Scientist: The target is the pilus assembly protein CpaE from Actinomycetes: MITVEQAKRLRKAGALWVPGAGDRFLVPDRDMDDDVFVVSDMTVEVHDYPGGKVIGFNGTTEWALDSIEQREVIWLPREEQLRTLLGNQFVSLTATGDGYTVRTQAGEYTATDAEQAYAEALLDLLEG

The starting design is an 88-residue minibinder: HSYIFSIMLSLISQVEDNDLRLFFFLAFRAFRRRVENGELELTRETVKSFFEKRFKKFAKRAKDFNIDIDEKEKEFSEVMKKILKHFN

Where do they meet?

Colleague: The binder's second and third helices cover a hydrophobic patch including target Val27, Met32, Phe37 and Met42. Around it lie the target's Arg30 and acidic residues such as Asp29, Asp31, Asp35 and Asp41. Every structure and binding change we discuss is a computational prediction, not an observation.

Scientist: The start is our reference. The first variant combines F23I, R29Y, E36Y and F65H. Binder Glu36 forms a salt bridge with target Arg30, while the other three only graze the target. What is predicted for binding?

Colleague: Decline, and a large one. No reliable binding pose emerges. Losing the salt bridge may contribute, but the four effects can't be separated.

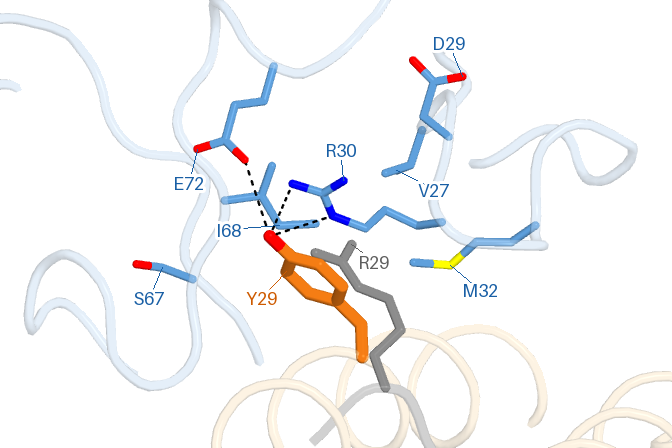
R29Y, with the old side chain gray and the new one orange, near target Val27, Asp29 and Ile68 in blue. Each close-up shows one of several predicted models, with close polar atoms joined by dashes; some don't hold up in repeat predictions, and the text doesn't count them.

Scientist: In helix 1, binder Ser13 brushes target Met32 and Asp35. In helix 2, Phe25 rests against target Val27, Asp29, Met32 and Phe37. What do S13D and F25Y do together?

Colleague: They weaken predicted binding and leave the pose uncertain. The new aspartate may repel target Asp35, or the tyrosine hydroxyl may suit the patch poorly.

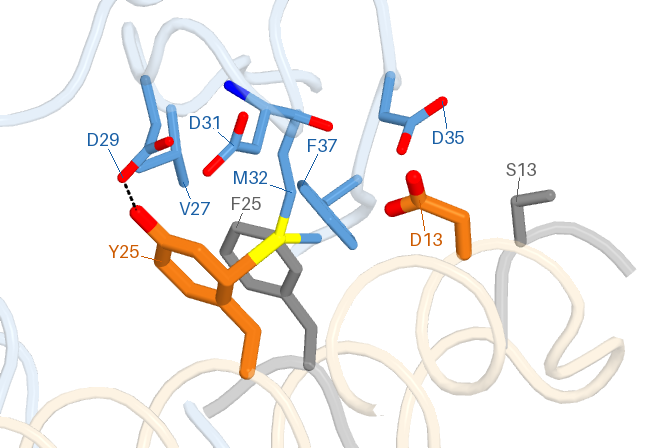
F25Y and S13D beside target Val27, Met32, Asp35 and Phe37.

Scientist: Binder Arg21, in helix 2, pairs with target Asp35, hydrogen-bonds to the Val36 backbone and lies against Phe37. Is R21Y deleterious?

Colleague: Yes, severely, in the prediction, and no dependable pose remains. Tyrosine lacks the charge and probably can't reproduce arginine's polar bonds.

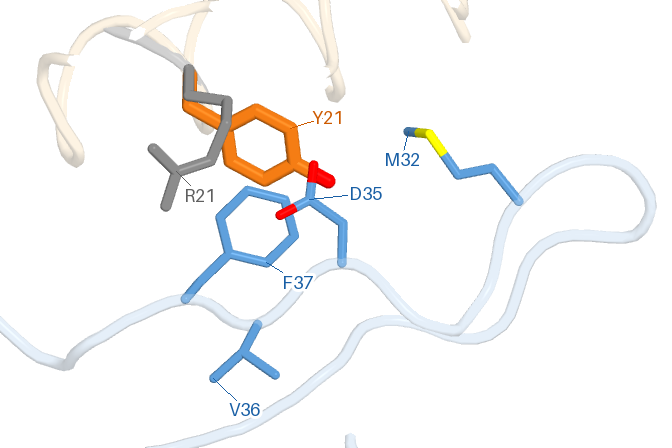
R21Y laid onto the earlier design's pose, with target Asp35, Val36 and Phe37.

Scientist: Take D19G, F25I, F65Y and I67R. Besides changing two phenylalanines we've met, they replace binder Asp19, which hydrogen-bonds to target Ser40, and loop residue Ile67. Both touch target Met42. True or false: binding changes very little.

Colleague: False; modelled binding deteriorates sharply, with no convincing pose. Glycine may loosen helix 2 and isoleucine may fit the patch badly, but neither is tested alone.

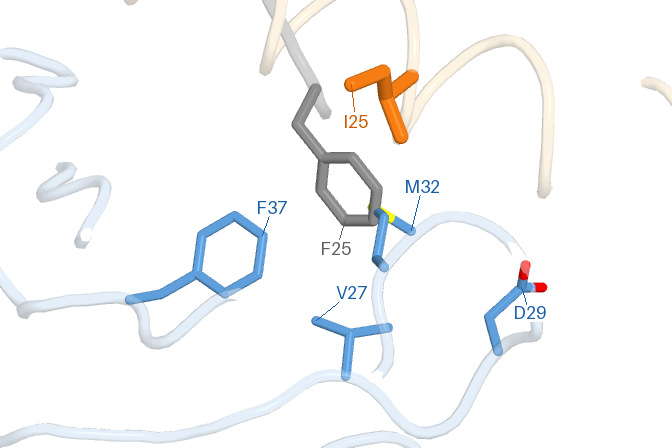
F25I among target Val27, Asp29, Met32 and Phe37.

Scientist: Now D19E, F25L, R29I and R32Q, all in helix 2. The new position is binder Arg32, which forms salt bridges with target Asp29 and Asp31. Your brief verdict?

Colleague: A steep predicted decline, without a trustworthy pose. Removing two positive charges beside an acidic target loop could hurt, as could losing the aromatic ring.

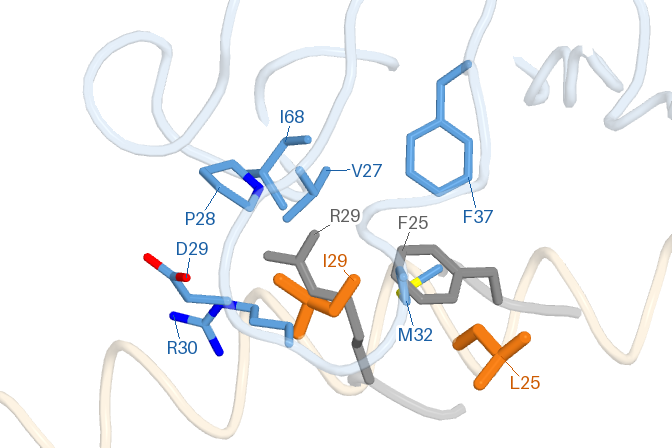
R29I and F25L near target Val27, Asp29, Met32 and Phe37.

Scientist: What does F25Q do alone, replacing that ring on the hydrophobic patch?

Colleague: It greatly weakens computed binding, and the binder finds no clear placement. This isolates binder Phe25: a flexible polar amide apparently can't replace its broad nonpolar face.

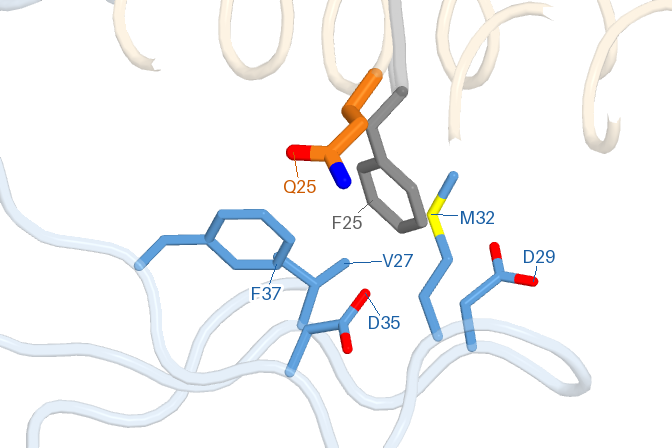
F25Q with target Val27, Met32, Asp35 and Phe37.

Scientist: Binder Phe65, in helix 3, only skims target Asp41 and Glu45. Is F65L deleterious?

Colleague: No, it is predicted to be advantageous, and becomes the reference. Leu65 packs against target Asp41 and Met42, and binder Arg61 also reaches Met42. The smaller side chain probably settles in more easily.

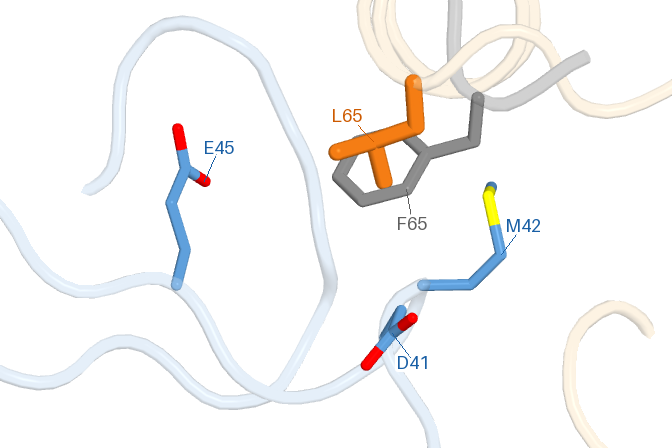
F65L beside target Asp41, Met42 and Glu45.

Scientist: Binder Leu22, in helix 2, sits against the target's own Phe25 and Phe37. True or false: L22Y makes little difference.

Colleague: False; expected binding falls far below the reference, and the pose is unresolved. Tyrosine is probably too bulky or too polar for that spot.

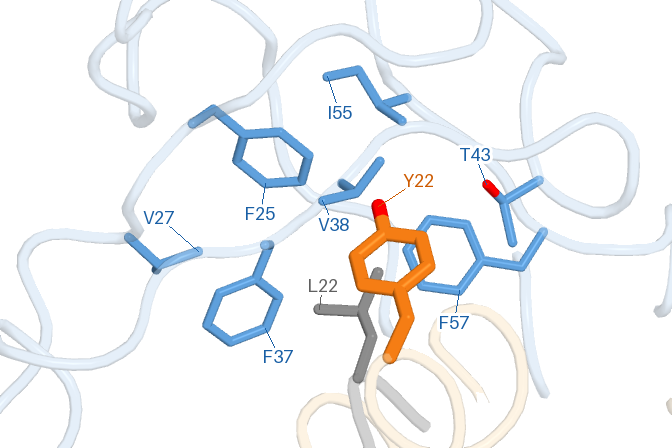
L22Y among target Phe25, Phe37, Thr43 and Phe57.

Scientist: Binder Asn18, in helix 2, touches target Val38 and hydrogen-bonds to its backbone. A verdict on N18Q?

Colleague: Decline, as modelled. Gln18 keeps the touch but loses the hydrogen bond, despite which binder Ala30 gains contact with target Asp66. The extra methylene likely carries the amide past its partner.

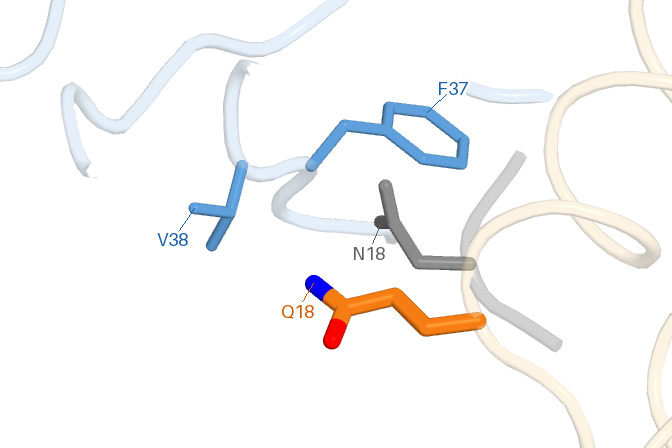
N18Q beside target Phe37 and Val38.

Scientist: Binder Asp19 now contacts target Ser40, Met42 and Thr43, and binder Phe25 still covers its patch. What do D19T and F25W do?

Colleague: They weaken predicted binding greatly, leaving no credible pose. Tryptophan may be oversized, or threonine may miss the bond to Ser40.

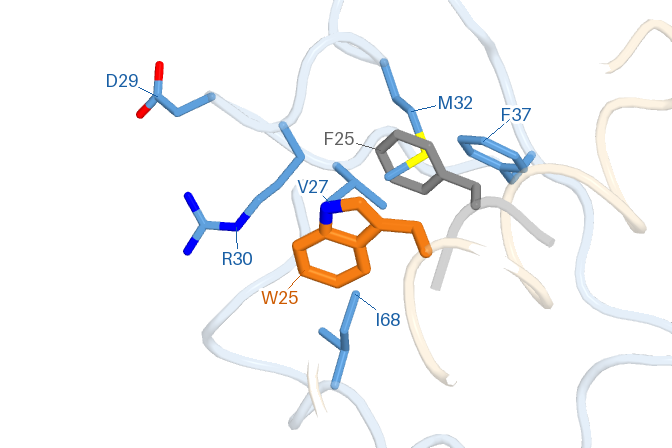
F25W near target Val27, Asp29, Met32 and Phe37.

Scientist: Binder Phe23, in helix 2, has no stable contact, and Ile67 leans on target Met42. Is F23M with I67H deleterious?

Colleague: No, the pair improves computed binding and joins F65L in the reference. Met23 reaches target Gly59 and Thr60, while His67 hydrogen-bonds to target Asp41 and still touches Met42. Either gain could outweigh binder Phe25 losing touch with target Met32.

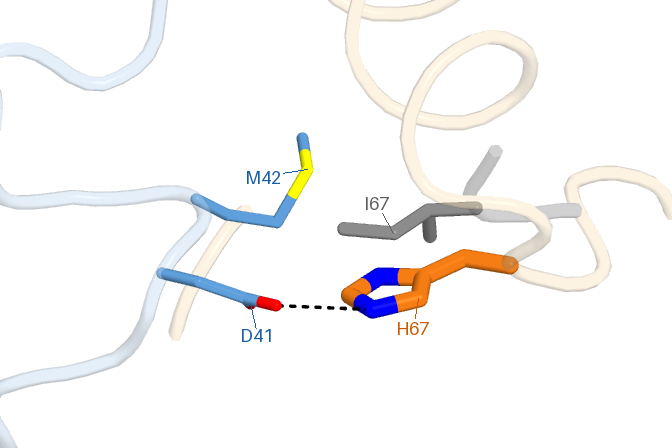
I67H beside target Asp41 and Met42.

Scientist: Consider L22S, F50H, R54H and K57F. Binder Leu22 touches target Phe25, Phe37 and Thr43. In helix 3, Phe50 grazes target Asp66, Arg54 pairs with that aspartate, and Lys57 pairs with target Glu62. True or false: binding holds about steady.

Colleague: False; it deteriorates greatly in the prediction. The pose shifts, both salt bridges go, and binder Asn18 and Arg21 lose their bonds to the target backbone. Ser22 retains only target Thr43, so lost hydrophobic anchoring is one plausible cause.

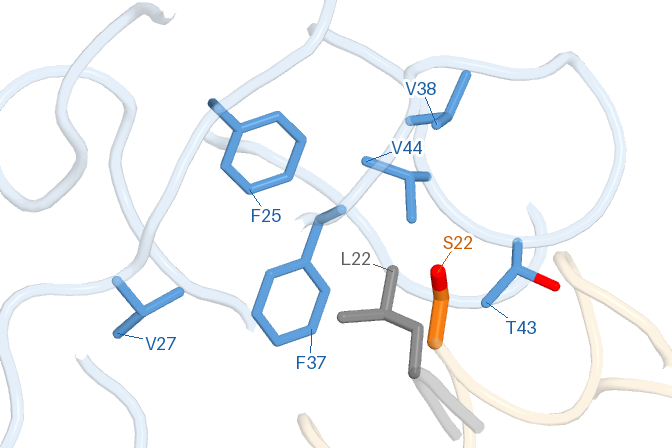
L22S with target Phe25, Phe37 and Thr43.

Scientist: Next come L9A, F25H, K57V and R61N. Binder Phe25 and Lys57 sit as before, and Leu9, in helix 1, touches target Asp31. Binder Arg61 pairs with target Glu45 and bonds to the Asp41 backbone. The consequence, briefly?

Colleague: A large predicted decline. Ala9 and His25 keep their contacts, but the salt bridges to target Glu45 and Glu62 vanish as Asn61 turns to target Asn58. Losing arginine's network may matter, as may histidine's polarity.

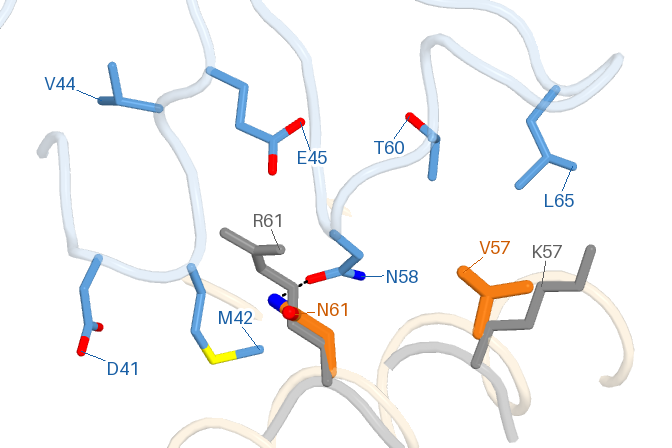
R61N and K57V near target Asp41, Met42, Glu45 and Asn58.

Scientist: What does L22I do, where binder Leu22 meets target Phe25, Phe37 and Thr43?

Colleague: It greatly weakens modelled binding. Ile22 loses target Phe25, and binder Arg21 loses its hydrogen bond to target Val36, though other contacts appear. Since the two side chains are isomers, shape seems to matter as well as hydrophobicity.

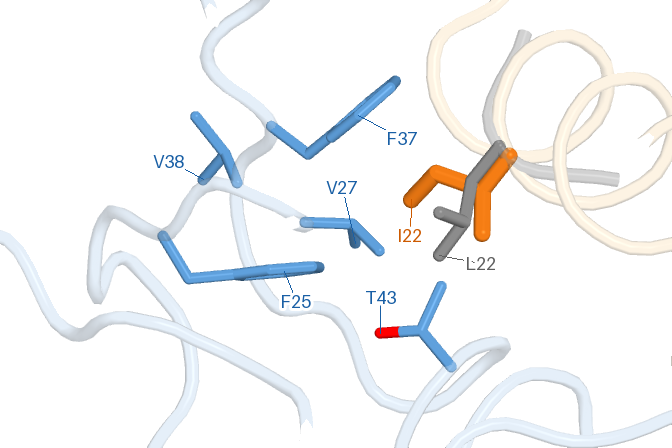
L22I among target Phe25, Phe37 and Thr43.

Scientist: Try L9P, R33Q, R54H and K57E. Binder Leu9 touches target Asp31, binder Arg33 has no lasting contact, and Arg54 and Lys57 pair with target Asp66 and Glu62. Is this deleterious?

Colleague: No, it is computed to be advantageous, and all four mutations enter the reference. Pro9 touches target Asp31 and Met32, Glu57 meets target Thr61, His54 only brushes Asp66, and Gln33 stays free. Both salt bridges disappear, as does one between binder Arg29 and target Asp29. Binder Phe25 and Phe28 gain packing against target Met32, which may help, but the contacts don't fully explain the result.

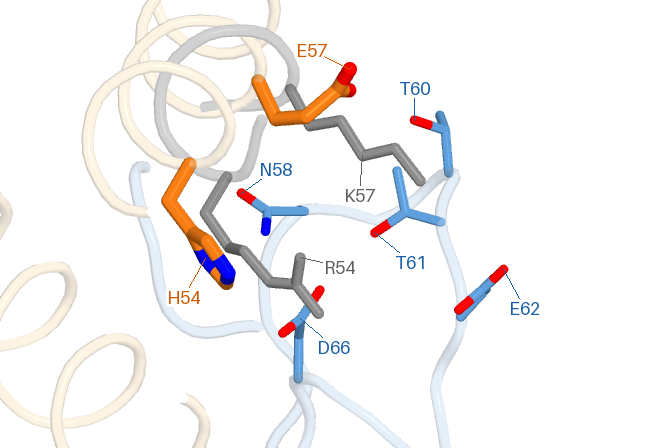
K57E and R54H near target Thr61, Glu62 and Asp66.

Scientist: Binder Glu36 pairs with target Arg30, and Phe58, in helix 3, rests on target Met42. True or false: E36M with F58Y changes little.

Colleague: False; predicted binding deteriorates. Met36 hardly reaches Arg30. Tyr58 still contacts Met42, but binder Arg61 loses a hydrogen bond to that residue's backbone. Either lost interaction could be responsible.

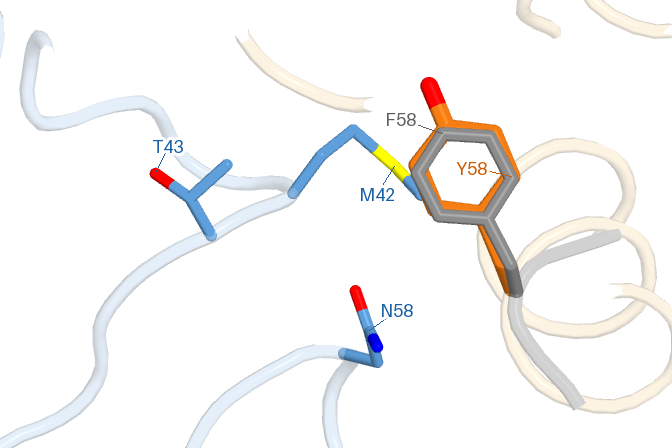
F58Y beside target Met42, Thr43 and Asn58.

Scientist: Which design is best overall?

Colleague: The one carrying L9P, F23M, R33Q, R54H, K57E, F65L and I67H. It is predicted to bind far better than the start, with a confidently modelled interface.

Its sequence is: HSYIFSIMPSLISQVEDNDLRLMFFLAFRAFRQRVENGELELTRETVKSFFEKHFKEFAKRAKDLNHDIDEKEKEFSEVMKKILKHFN

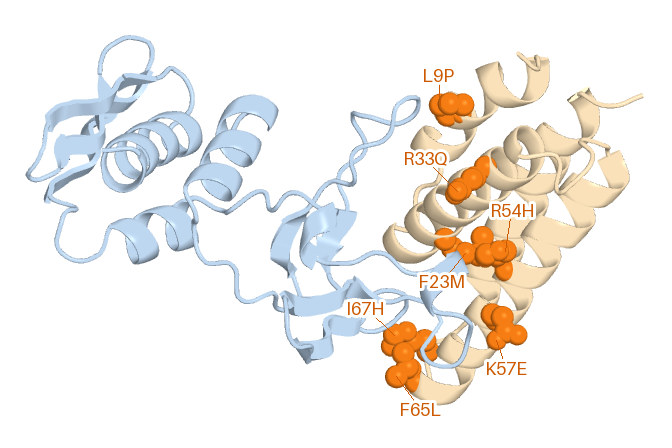
The whole final complex, with the target pale blue, the binder pale orange and side chains that differ from the start as orange spheres.

Scientist: So what does this target want from a binder?

Colleague: The predictions favor a closely fitted helix 2, with leucine at 22 and phenylalanine at 25 over target Phe37, and Asn18 and Arg21 hydrogen-bonding to the target backbone. Single mutations support all four. With less certainty, they favor keeping binder Asp19 by target Ser40, and binder Arg32 and Glu36 opposite the charged target loop from Asp29 to Asp31.

Around target Met42, they favor leucine over phenylalanine at binder position 65, alongside Phe58, Arg61 and His67, whose support comes only from combined mutations. The salt bridges from binder positions 54 and 57 appear dispensable. What they disfavor is reshaping position 22, making 25 polar, lengthening 18 or trading the arginine at 21 for an aromatic ring.